Q: The target is a NifU domain-containing protein from Salacisavirus pssm2: MSDNQYEYLKRQHYLATHMELTEENVVRVLEELAPYVEADGGFLQFVEIEEETGYVKVRLGGACETCAMSAMTLKQGIEKKVMSEIPDCVGVVQVL
The starting antibody Fv is: VH: EVKLEESGGGLVQPGGSMKLSCAASGFTVGDVYLDWVRQSPEKGLEWVAEIRSKRRNSAIHYAESVKGRFTVSRDDSKSSVYLQMNSLRAEDTGIYYCSGFVFAYWGQGTLVTVSA VL: QVVLTQSPGIMSASPGEKVTITCSASSSVNLIYWFQQKPGTSPKLWIYSTSNLASGVPARFRGSGSGTSYSLTISRMEAEDAATYYCQQDYFTSPTFGGGTKLEIK
How does it sit?

A: It lies across a mostly helical surface. HC F101 rests among the target's L33, Y36, V37, L74, G77 and I78, HC arginines pair with E31, E32 and E85, and the LC meets M72, Q76, K80 and M83. Residues marked HC (heavy chain) or LC (light chain) are the antibody's, numbered sequentially along each chain; unmarked ones are the target's. All structures here are predicted, and outcomes are computed from their interfaces rather than measured.

Q: What happens with HC G to F at position 26, HC V to D at 102 and LC Y to F at 91?

A: The variant comes out far behind the start in the prediction, with no reliable pose. HC V102 lay against K80 and K81, while the other two positions only grazed the target. No single substitution can be blamed.

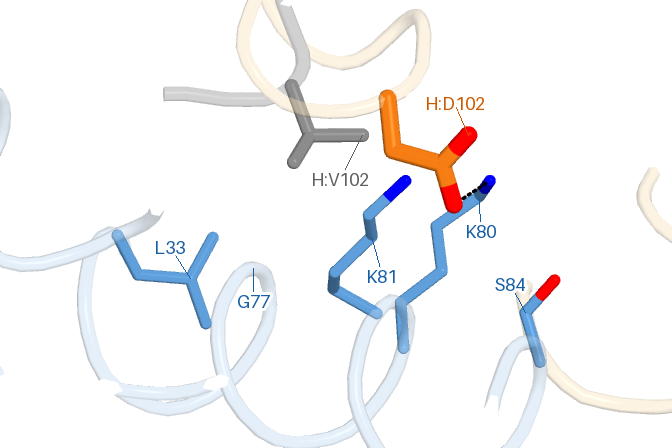
HC V to D at 102 near target G77, K80 and K81, with the old side chain gray, the new orange and target residues blue. The close-ups each come from a single predicted structure, whose polar contacts are dashed; the text follows the consensus of the predictions, so the two can differ.

Q: And HC R to K at 55, HC F to G at 101 and LC L to T at 53?

A: This also falls far behind, and its placement is uncertain. HC R55 paired with E31 and LC L53 brushed Q76, but the likeliest cost is removing the HC F101 ring from its hydrophobic pocket.

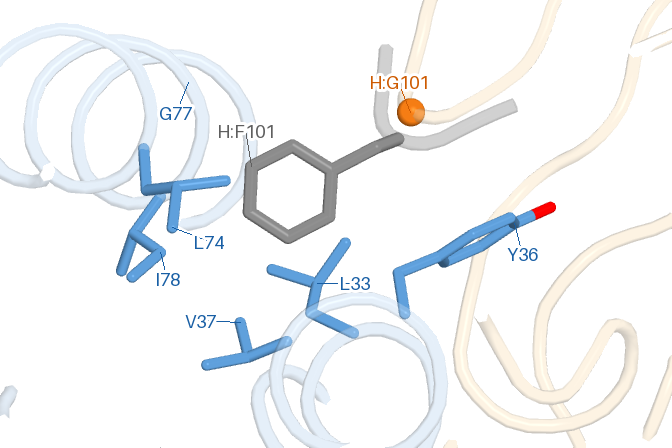
HC F to G at 101, overlaid on the earlier pose, with target L33, Y36, L74 and I78.

Q: What about HC Y to V at 105 with LC F to N at 92?

A: The prediction puts it far behind, again without a dependable pose. HC Y105 touched Y36 and M69 and hydrogen-bonded to D40, a reach valine probably cannot match. LC F92 only skimmed H18.

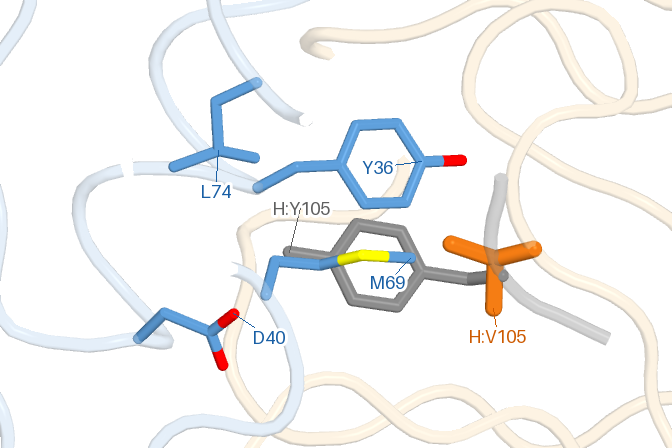
HC Y to V at 105, overlaid on the earlier pose, with target Y36, D40 and M69.

Q: How do HC A to I at 104 and LC N to R at 30 fare?

A: They come out ahead, and both carry into the running best. HC I104 packs against M69, which alanine hardly reached. LC N30 had no lasting contact, whereas arginine rests on P87 and hydrogen-bonds to the backbone of P87 and C89. Either longer side chain could account for the gain.

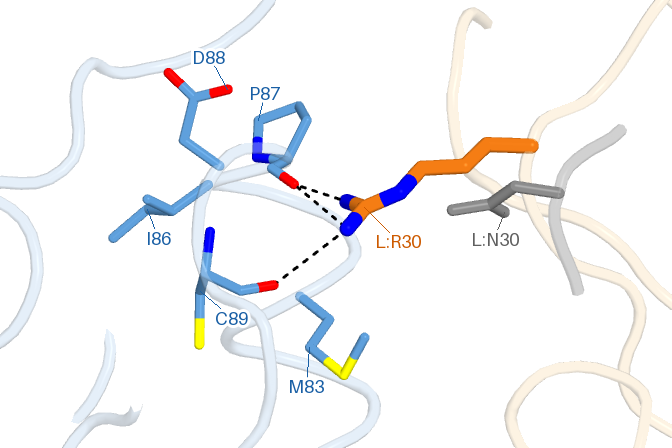
LC N to R at 30 near target P87 and C89.

Q: What of HC V to A at 102, LC A to M at 54 and LC F to L at 92?

A: This variant moves ahead and becomes the running best, with all three kept. HC A102 gives up K81 but gains a backbone hydrogen bond to K80, perhaps by sitting closer. LC M54 packs on Q76 more fully than alanine, and LC L92 trades K10 for Y14 and H18. LC R30 now bonds to the backbone of M83 and S84, while HC Y105 loses its bond to D40.

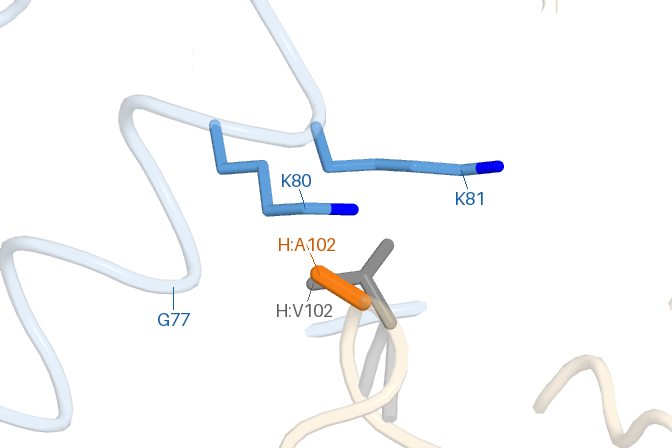
HC V to A at 102 beside target G77, K80 and K81.

Q: And LC Y to F at 33 with LC S to K at 55?

A: It lands far behind the running best. LC 33 still touches K80, and LC 55 keeps M72 and its backbone bond to Q76. LC D90 loses a hydrogen bond to S84, but the contacts hardly explain so large a drop.

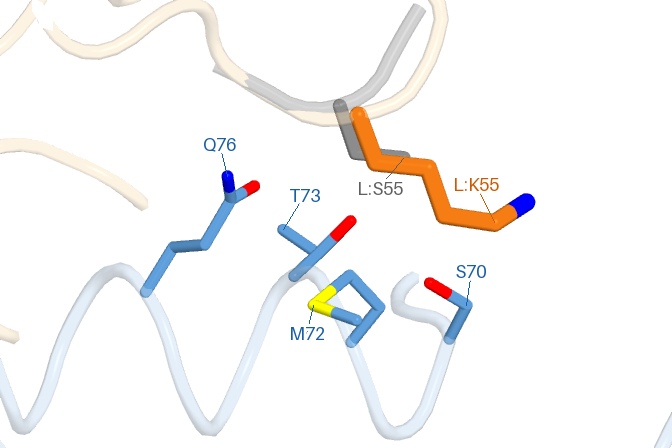
LC S to K at 55 near target M72 and Q76.

Q: What follows from HC G to N at 26, HC F to L at 101 and LC R to G at 30?

A: The variant comes out behind. HC N26 gains packing on A39, but HC L101 misses L74 and I78, and LC G30 loses the arginine's contacts with M83, S84 and P87. Leucine seems to fill the pocket only partly.

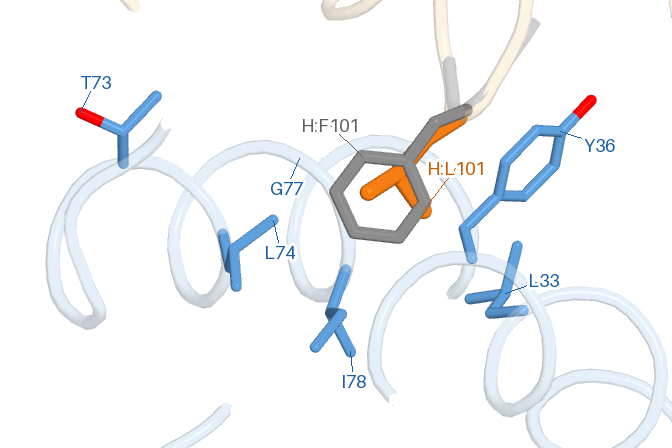
HC F to L at 101 among target L33, Y36, L74, G77 and I78.

Q: How about HC V to R at 32, HC S to H at 53 and LC L to M at 53?

A: Together they finish far behind. HC R32 keeps Y36 but loses P35, and HC H53 touches E32 without serine's hydrogen bonds. Both may be too bulky here. LC M53 retains the backbone bond to Q76.

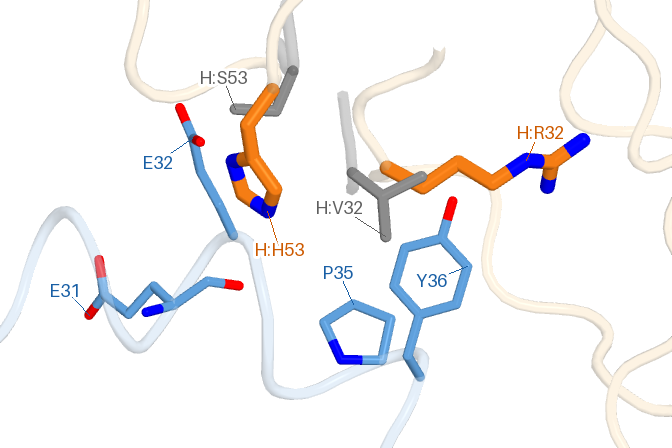
HC V to R at 32 and S to H at 53, near target E32, P35 and Y36.

Q: And HC F to S at 101, HC A to W at 102 and LC R to L at 30?

A: Far behind, with no trustworthy pose. Serine would leave the pocket largely empty, tryptophan would probably crowd G77 and K80, and leucine cannot make arginine's side-chain hydrogen bonds.

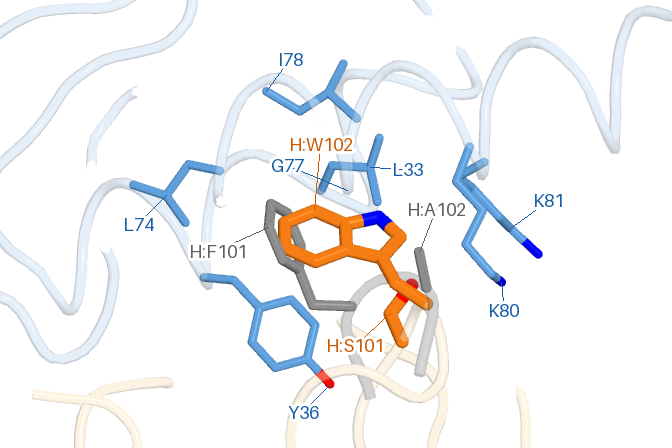
HC F to S at 101 and A to W at 102, with target Y36, G77, I78 and K80.

Q: What does HC V to R at 32 do alongside HC S to Y at 53?

A: The pair comes out far behind in the prediction. Again the P35 contact and the hydrogen bonds to E32 go, and neighbouring HC F27 and HC Y33 lose packing too. With the LC unchanged, the trouble lies in one or both of these positions.

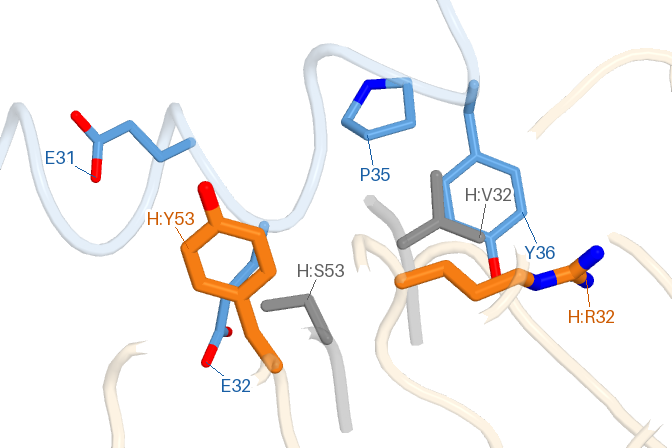
HC V to R at 32 and S to Y at 53, near target E32, P35 and Y36.

Q: What about HC V to R at 32 with HC R to Q at 52 and LC M to Q at 54?

A: That trails far behind as well. HC R32 holds no stable contact, and HC Q52 loses the salt bridges to E32 and E85, though LC Q54 hydrogen-bonds to Q76. The recurring HC R32 is a suspect, but it never appears alone.

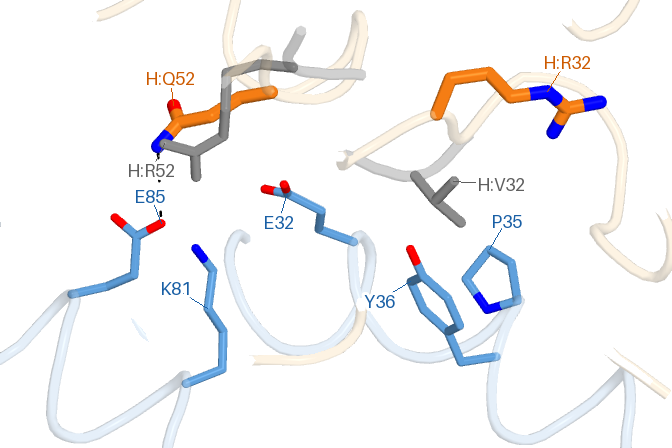
HC V to R at 32 and R to Q at 52, near target E32, P35, Y36 and E85.

Q: How do HC R to K at 52, HC R to S at 55 and LC Y to D at 91 compare?

A: They come out about level, so the running best stands. The salt bridges from HC 52 to E32 and E85 and from HC 55 to E31 vanish, as does LC 91's packing on Y14. These contacts look dispensable, perhaps because HC R56 still pairs with E32 and E85 and HC Y105 regains D40.

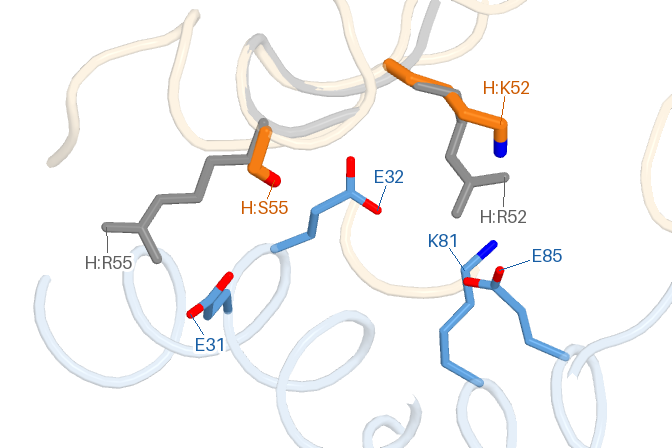
HC R to K at 52 and R to S at 55, near target E31, E32 and E85.

Q: And HC G to Y at 100, HC F to W at 101 and LC S to V at 55?

A: The prediction leaves this far behind. HC Y100 packs on Y36 and LC V55 keeps serine's contacts, but HC W101 misses L74. The pose shifts, and HC E1, HC V2 and HC F27 lose their holds on A39, Y36 and P35, respectively. The added bulk probably displaces the antibody.

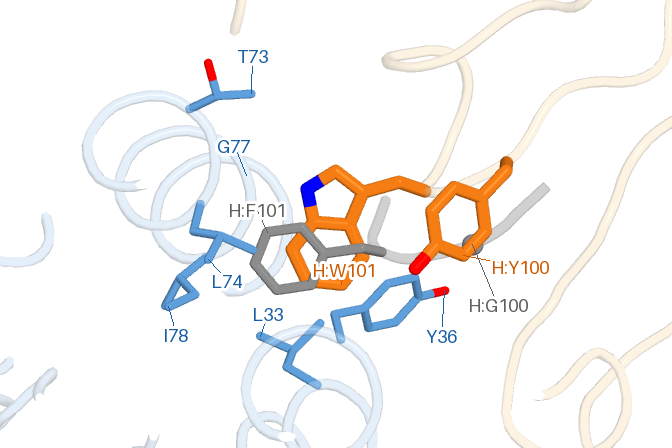
HC G to Y at 100 and F to W at 101, with target L33, Y36, L74 and I78.

Q: What happens with HC G to H at 26, LC R to Y at 30 and LC Y to F at 48?

A: It comes out behind. HC H26 packs on A39, and LC Y30 reaches Y14 and bonds to the P87 backbone instead of M83 and S84. LC F48 keeps its packing but lacks the hydroxyl that bonded to E79, a plausible part of the cost.

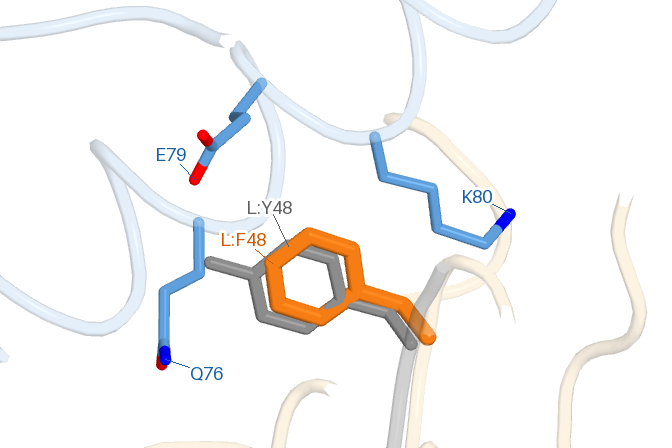
LC Y to F at 48 beside target Q76, E79 and K80.

Q: What of HC D to K at 31, HC Y to E at 33 and HC A to D at 102?

A: The result is roughly even, and none is carried forward. HC K31 still touches P35. HC D102 forms salt bridges with K80 and K81, so aspartate can fit here. HC E33 also pairs with K81, but loses tyrosine's packing and sits near the like-charged E32, which may offset the gains.

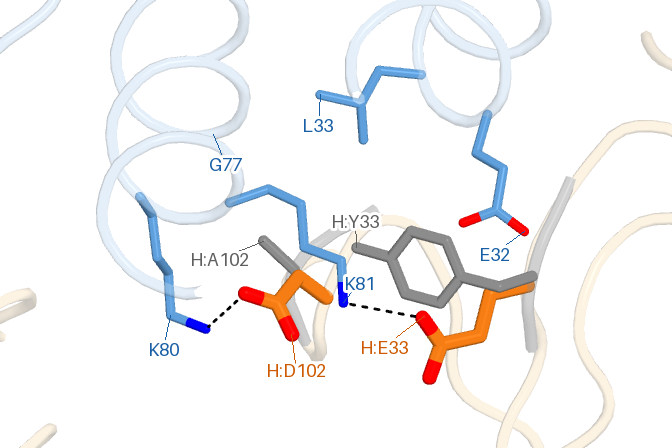
HC Y to E at 33 and A to D at 102, near target E32, K80 and K81.

Q: And HC A to V at 102, LC R to N at 30 and LC M to A at 54?

A: Restoring these starting residues puts the variant behind. HC V102 regains K81 but loses the backbone bond to K80, LC N30 finds no steady partner, and LC A54 scarcely reaches Q76. This supports the three replaced residues as a group.

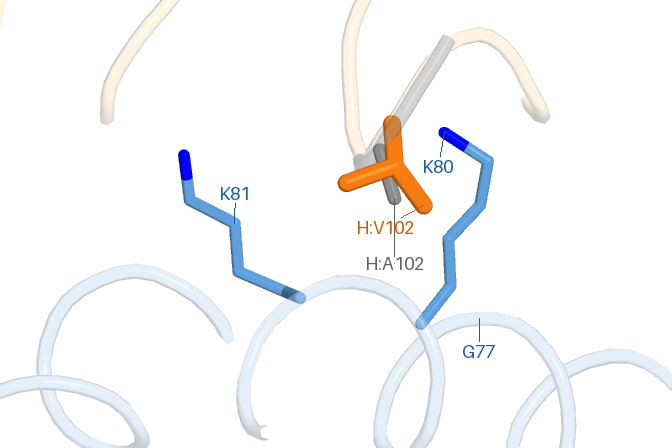
HC A to V at 102 beside target G77, K80 and K81.

Q: Which design is best overall?

A: The one carrying HC A102, HC I104, LC R30, LC M54 and LC L92. It comes out far ahead of the start in the prediction, with a confidently modelled interface.
Its sequence is: VH: EVKLEESGGGLVQPGGSMKLSCAASGFTVGDVYLDWVRQSPEKGLEWVAEIRSKRRNSAIHYAESVKGRFTVSRDDSKSSVYLQMNSLRAEDTGIYYCSGFAFIYWGQGTLVTVSA VL: QVVLTQSPGIMSASPGEKVTITCSASSSVRLIYWFQQKPGTSPKLWIYSTSNLMSGVPARFRGSGSGTSYSLTISRMEAEDAATYYCQQDYLTSPTFGGGTKLEIK

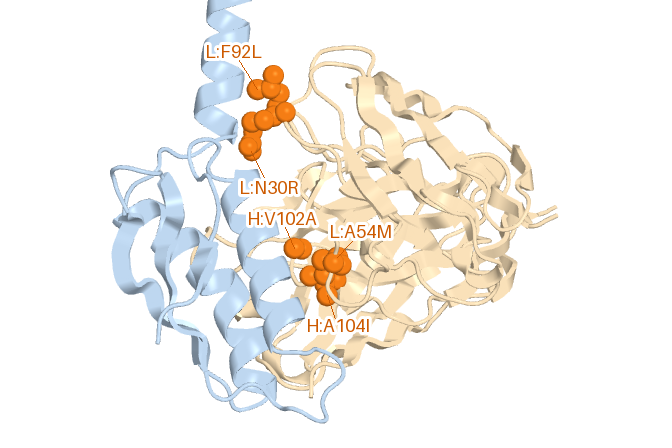
The final complex, with the target pale blue, the antibody pale orange and side chains differing from the start as orange spheres.

Q: What does this target want from a binder?

A: The predictions favor phenylalanine at HC 101, filling the pocket of L33, Y36, L74, G77 and I78, with a small neighbour at HC 102 against G77 and K80. Around that core, they favor hydrophobic packing from HC I104 and HC Y105 on M69, LC M54 on Q76 and LC L92 on Y14 and H18. Hydrogen bonds from LC R30 to the backbone near S84, LC Y48 to E79 and HC S53 to E32 also appear useful, while the salt bridges of HC 52 and HC 55 seem optional.

They disfavor resizing HC 101, adding bulk at HC 26, 32, 53 or 100, and replacing LC S55. Since substitutions always come in groups, each single-position preference remains an inference.